The binder, a nanobody, covers a largely helical surface of an Hpt domain-containing protein from Sulfuriflexus, where leucine, methionine and tyrosine side chains lie among polar and charged ones.

Target sequence: METTTPIYDKDLSLQLAGGKPDLAEQMLGMLLRDLPQLCEQANVAAAANDNEALFRSVHKINGSTRYCGVPALGEAADELELEIKAGSTDITAAIQRLNEEAERLIALKKQ

Starting nanobody: QVQLQESGGGLVQPGGSLRLSCAASGTIGRIPVMGWYRQAPGKERELVASIMDTGSTEYAESVEGRFTISRDNVKNTLYLQMNSLKPEDTAMYYCRDELRDSWGQGTQVTVSS

Backbone model:
């Protein structure tokens, strides 16, 4: 199987920032700063069966990934959002994937 | 394509407050990051604060705790609440759409007794 979804796509990140490396870095940095709190909010909401709060947290993550070249996290957030909208009763695997991709991105960009 | 207009500047005593506004207009889609910059006489223009349309913020160390950046995504308006103003905050203040490199014409803030 040759399916590879990169954690970080530098060329895409630059493209989304209008060709400006400093802006691409700024947007990624701002995402990385907020990501742990957003994931925690989603995890708490899921544990409380608060679908409205869960959707808000996941939607914010999903929207933020659209500015950054972070396809793996973006894919996980998008898939989870779709399951929430569909009223899925078991979103455990999708939440786990979201948390895993968030941790992978943070670890990759940590210096 | 984005046009930016700052307002709210003025003369204020040390310790005072001002609230700056920046209205964005024109044919616009998303404005992912907006910022406030300032330029004091004889100095380079410097970033004061920035904010994403998601609400994430960054501040220059010199203004952290005193200034608050915010935005209204419905009105496409950027704000800067400036408290505990000091003479060194005296500058022309500009707002910027970071993606499009659009700048306003600036609004003067003068802090003097």
């Amino acid at each position: 199987m040759e399916t590879t979804t990169p954690i970080y796509d530098k060329d895409l990140s630059l493209q989304l920032a209008g060709g400006k490396p400093d802006l691409a870095e700024q947007m990624l940095g701002m995402l990385l700063r907020d990501l742990p709190q957003l994931c925690e909010q989603a995890n708490v909401a899921a544990a409380a069966n608060d679908n409205e709060a869960l959707f808000r947290s996941v939607h914010k993550i999903n929207g933020s990934t659209r500015y950054c070249g972070v396809p793996a996290l973006g894919e996980a957030a998008d898939e989870l959002e779709l399951e929430i909208k569909a009223g899925s009763t078991d979103i455990t695997a999708a939440i786990q994937r979201l948390n895993e991709e968030a941790e992978r991105l943070i670890a990759l960009k940590k210096q | 394509q984005v046009q930016l207009q700052e307002s709210g500047g003025g003369l204020v005593q040390p310790g005072g407050s001002l609230r700056l506004s920046c209205a964005a207009s024109g044919t616009i889609g998303r404005i992912p990051v907006m910022g406030w910059y300032r330029q004091a006489p004889g100095k380079e223009r410097e970033l004061v604060a920035s904010i994403m349309d998601t609400g994430s913020t960054e501040y220059a160390e010199s203004v952290e705790g005193r200034f608050t950046i915010s935005r209204d995504n419905v009105k496409n308006t950027l704000y800067l609440q400036m408290n505990s103003l000091k003479p060194e905050d005296t500058a022309m203040y500009y707002c910027r759409d970071e993606l499009r490199d659009s700048w306003g014409q600036g609004t003067q803030v003068t802090v003097s007794s």

Numbering runs sequentially along each chain, without an antibody scheme. All structures and outcomes come from computational prediction rather than laboratory measurement. Each design is compared with the parent, the best design up to that point. Substitutions are always in the binder, and the residues they contact belong to the target.

The CDR3 substitution p.Glu98Gln is predicted to improve binding. Glu98 lies against target Leu23 and makes a backbone hydrogen bond to Lys20, whereas Gln98 hydrogen-bonds to Gln26. Binder Met52 also gains contact with target Met27. The neutral amide can both donate and accept hydrogen bonds, which may suit a glutamine partner. This design becomes the parent.

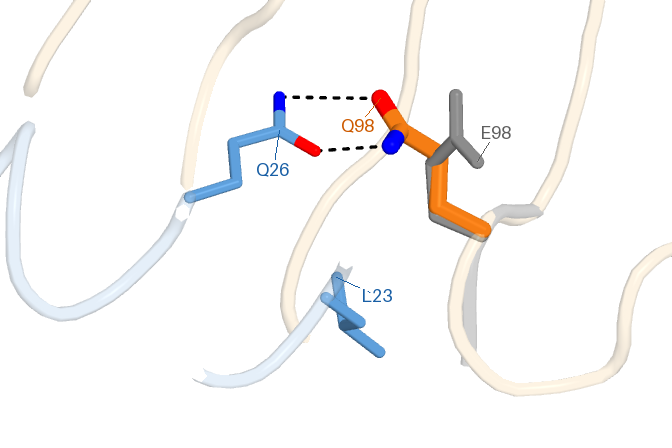
p.Glu98Gln beside target Leu23 and Gln26, with the old side chain gray, the new one orange and target residues blue. The close-ups each come from a single predicted structure, whose polar contacts are dashed; some don't hold up in repeat predictions, and the text doesn't count them.

With p.Glu58Arg in CDR2, predicted affinity falls sharply. Glu58 rests on target Met30 in the parent, but the variant cannot be placed with confidence. A long, positive side chain may be repelled by target Arg33, the salt-bridge partner of Glu58 in the starting design.

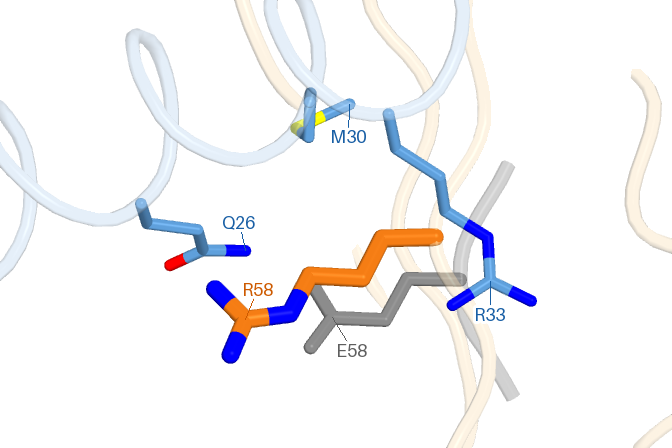
p.Glu58Arg with target Gln26, Met30 and Arg33.

Also in CDR2, p.Thr54Asp is much less likely to bind, by the model. Thr54 sits against target Gly63 and hydrogen-bonds to Ser64, while the aspartate design has no reliable binding mode. Glycine lets a partner approach the helix closely, and a carboxylate there may lose water without adequate compensation.

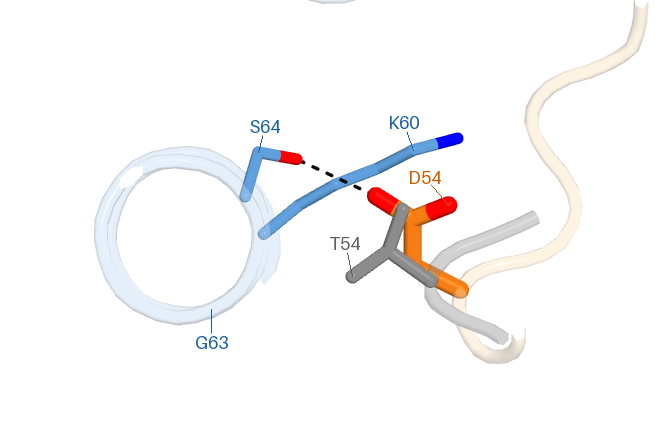
p.Thr54Asp with target Lys60, Gly63 and Ser64.

The CDR3 pair p.Gln98Asp/p.Leu99Glu underperforms heavily in silico. In the parent, Gln98 bonds to target Gln26 and Leu99 nestles against Ala17 and Leu23. No dependable complex emerges for the variant. Two acids probably suit this partly nonpolar patch poorly, although their effects cannot be separated.

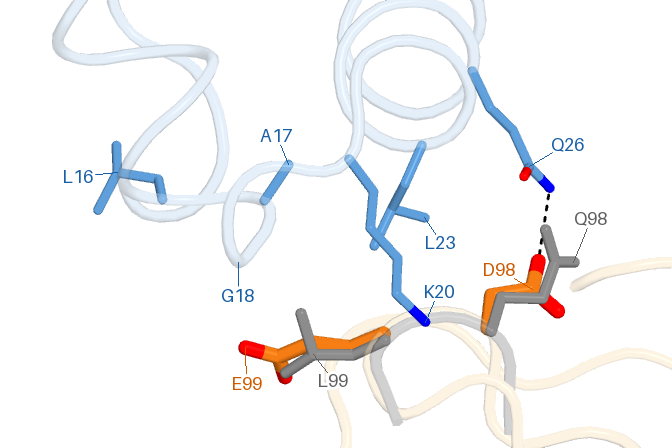
p.Gln98Asp/p.Leu99Glu with target Ala17, Lys20, Leu23 and Gln26.

The design carrying p.Val33Met in CDR1 is predicted to bind more tightly. Val33 touches target Leu23 and Met27, and Met33 keeps both while reaching Gln26 and Met30. Its flexible, unbranched side chain seems to follow this mostly hydrophobic surface well. Met33 joins Gln98 in the parent.

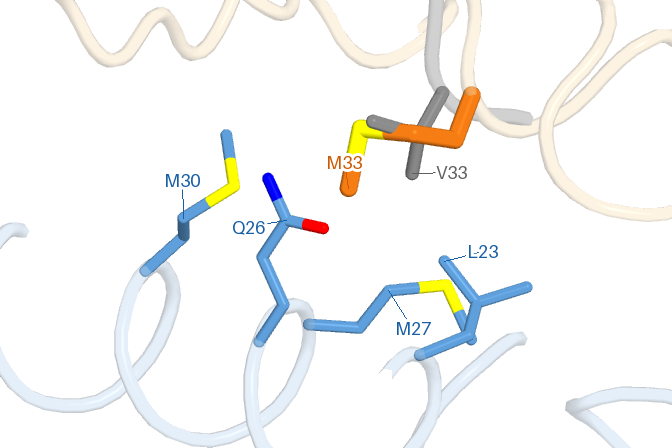
p.Val33Met among target Leu23, Gln26, Met27 and Met30.

In CDR2, p.Ser50Leu is predicted to impair binding. The Ser50 hydrogen bond to target Gln26 gives way to simple packing on the same residue. Binder Met33 loses target Leu23, and a regained salt bridge between binder Glu58 and target Arg33 does not rescue the design. A small polar side chain appears to fit here better.

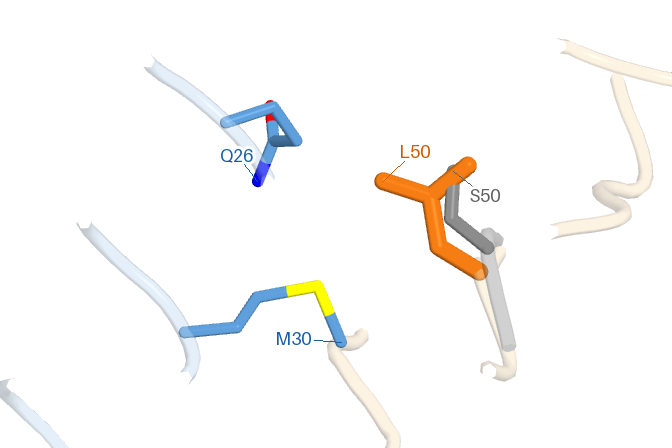
p.Ser50Leu with target Gln26 and Met30.

Predicted affinity drops steeply with p.Met33Tyr. Met33 spans target Leu23, Gln26, Met27 and Met30, but the tyrosine design finds no convincing position on the target. A broad, rigid ring may be too bulky for a space that accepts valine or methionine.

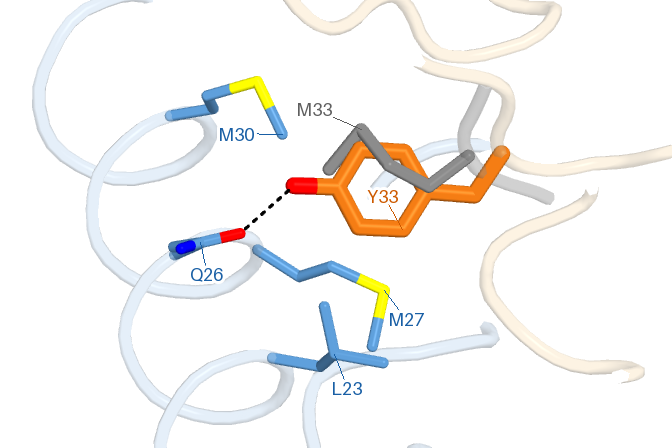
p.Met33Tyr among target Leu23, Gln26, Met27 and Met30.

The CDR1 substitution p.Pro32Arg underperforms in silico. Arg32 retains the proline's contact with target Tyr67 and adds a hydrogen bond to the Leu16 backbone, while binder Thr54 loses target Gly63. The extra bond evidently does not suffice, perhaps because proline helps hold the loop in shape.

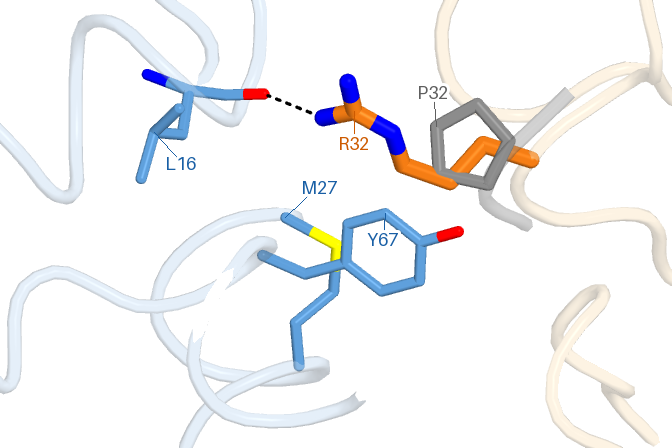
p.Pro32Arg with target Leu16, Met27 and Tyr67.

With p.Ser56Tyr in CDR2, the nanobody is predicted to bind far more weakly. Ser56 hydrogen-bonds to target Arg33 and Asp34. Tyr56 instead lies against Met30, Leu31, Asp34, Leu38, Lys60 and Ser64, with a hydrogen bond to Ser64. The broader contact may not repay the loss of the serine's bonds to charged partners.

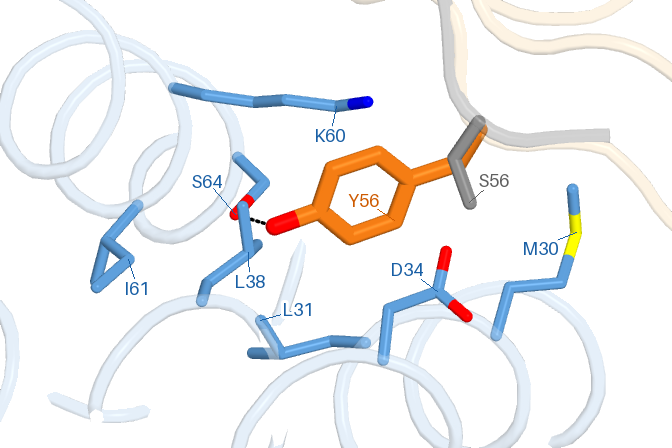
p.Ser56Tyr with target Met30, Leu31, Asp34, Leu38, Lys60 and Ser64.

The pair p.Ile28Thr/p.Thr54Val leaves predicted binding essentially unchanged. Position 28 in CDR1 has no persistent target contact with either residue, and Val54 meets target Gly63 as Thr54 does. Valine resembles threonine in shape, suggesting that compactness and lack of charge matter more here than the hydroxyl. Neither substitution is kept.

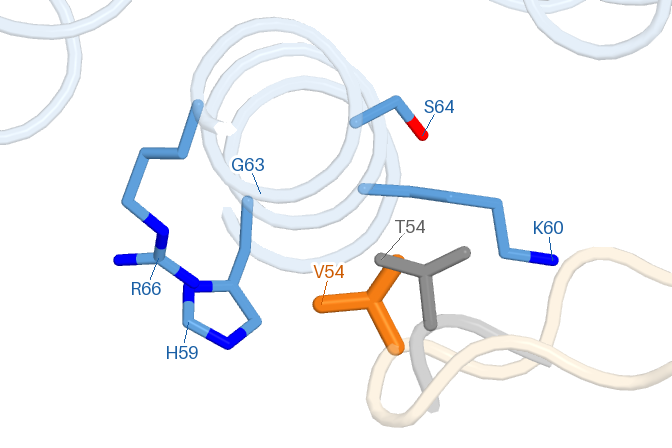
p.Thr54Val with target Lys60, Gly63 and Ser64.

The p.Met33Leu design is less likely to bind, by the model. Leu33 keeps target Gln26 and Met30 but loses Leu23 and Met27, which both methionine and valine have reached. Hydrophobicity alone thus seems insufficient, and leucine's branching may direct it away from part of the patch.

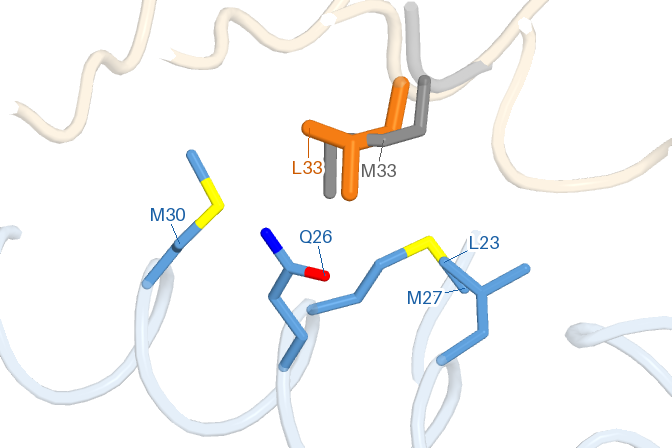
p.Met33Leu among target Leu23, Gln26, Met27 and Met30.

The combination p.Met33Val/p.Glu58Leu outperforms the parent in silico. Val33 touches only target Leu23, giving up the wider reach of methionine. Glu58 hydrogen-bonds to target Gln26 and contacts Met30, whereas Leu58 packs against both. Binder Gln98 also gains target Leu23. This design differs only at position 58 from the earlier p.Glu98Gln parent, which it also surpasses, so leucine is favorable alongside Val33, plausibly as a nonpolar partner for Met30. Both substitutions pass into the parent.

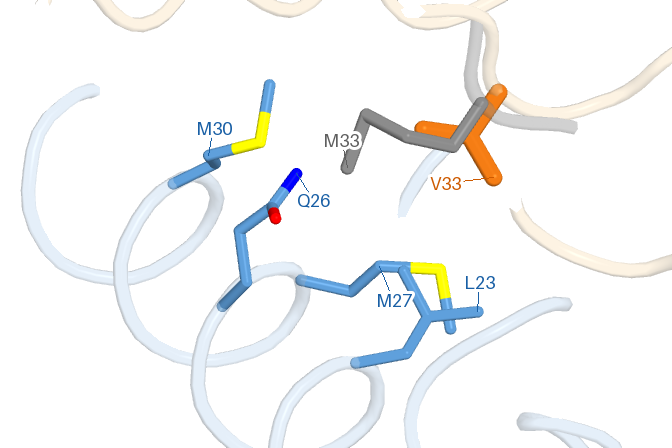
p.Met33Val among target Leu23, Gln26, Met27 and Met30.

In CDR3, p.Leu99Trp is predicted to impair binding severely. Leu99 fits against target Ala17 and Leu23 and makes a backbone hydrogen bond to Lys20, but the modelled placement becomes unreliable with tryptophan. The indole is probably too large for this site.

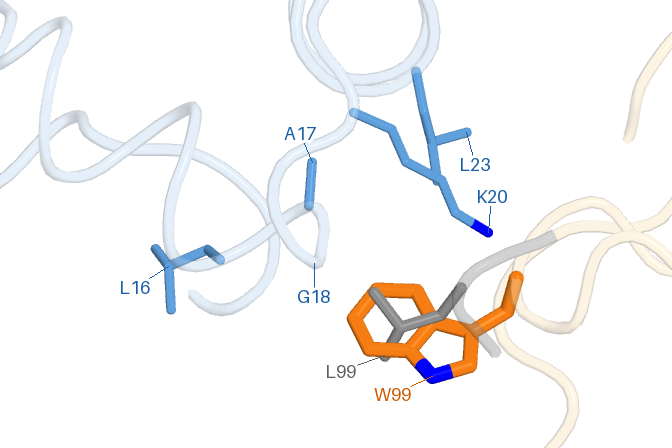
p.Leu99Trp with target Ala17, Lys20 and Leu23.

For p.Thr54Glu, predicted affinity falls a long way. Thr54 abuts target Gly63, and the glutamate design has no well-defined docking position. Both acids fare badly here, consistent with a site that resists negative charge despite the nearby target Lys60.

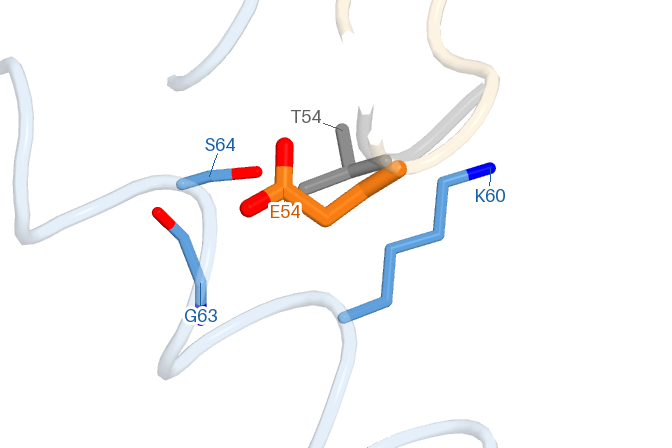
p.Thr54Glu, overlaid on the parent's pose, with target Lys60, Gly63 and Ser64.

The p.Ser50Arg design is predicted to bind much more weakly. Ser50 hydrogen-bonds to target Gln26, while the arginine variant yields no trustworthy complex. Arginine can also donate hydrogen bonds, so this result and the leucine result together suggest limited room.

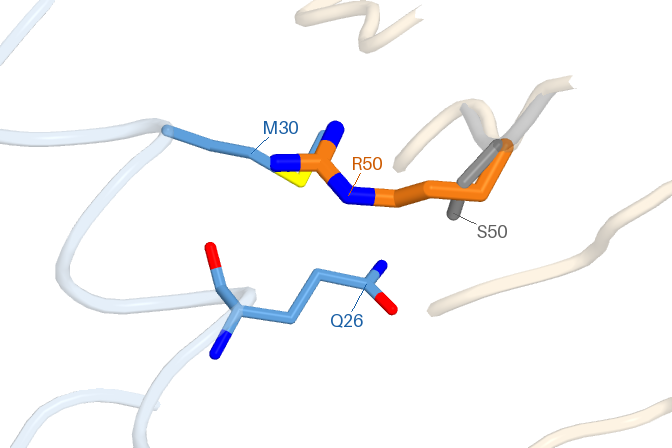
p.Ser50Arg, overlaid on the parent's pose, with target Gln26 and Met30.

The CDR2 substitution p.Thr57Ala underperforms in silico. Thr57 makes a backbone hydrogen bond to target Arg33, whereas Ala57 only grazes Met30 and Arg33. Binder Arg30 gains contact with target Tyr67, without making up the difference. Threonine's branched side chain may hold the backbone in position for that bond.

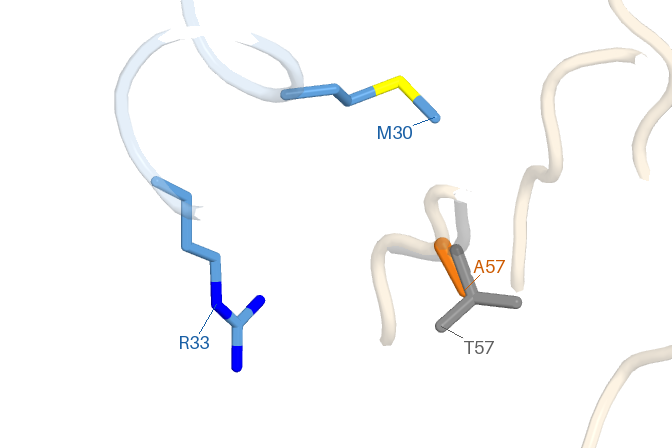
p.Thr57Ala with target Met30 and Arg33.

The best design overall carries p.Glu58Leu/p.Glu98Gln, with position 33 back at valine. It far outperforms the starting nanobody in silico, although its predicted interface is only moderately confident.

Final nanobody: QVQLQESGGGLVQPGGSLRLSCAASGTIGRIPVMGWYRQAPGKERELVASIMDTGSTLYAESVEGRFTISRDNVKNTLYLQMNSLKPEDTAMYYCRDQLRDSWGQGTQVTVSS

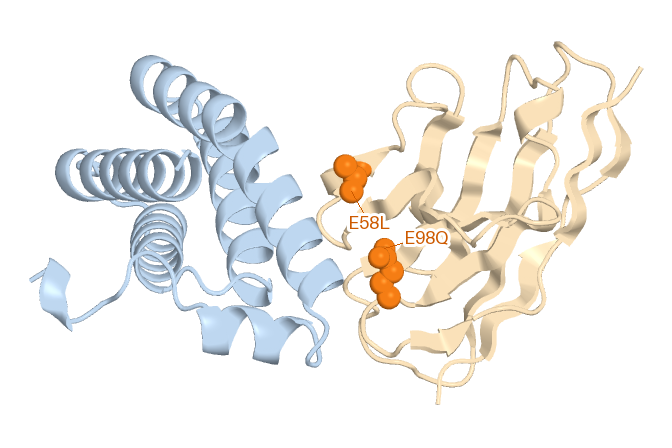
The whole final complex, with the target pale blue, the binder pale orange and side chains that differ from the start as orange spheres.

The predictions favor a binder that covers target Leu23, Met27 and Met30 with moderately sized nonpolar side chains: Val33, Met52, Leu58 and Leu99, the last also reaching Ala17. Methionine at binder position 33 is favored over valine alongside Glu58, but is untested with Leu58. Binder Pro32 and Met52 cover target Tyr67, and a compact, uncharged threonine or valine at position 54 suits target Gly63.

Around this core, the model prefers neutral hydrogen-bonding residues: binder Ser50 and Gln98 for target Gln26, Ser56 for target Asp34, and Thr57 for its backbone bond to target Arg33. The substitutions to avoid, by these predictions, are aromatic rings at binder positions 33, 56 and 99, arginine at 32, 50 and 58, leucine at 33 and 50, alanine at 57, and acids at 54 or at 98 and 99 together.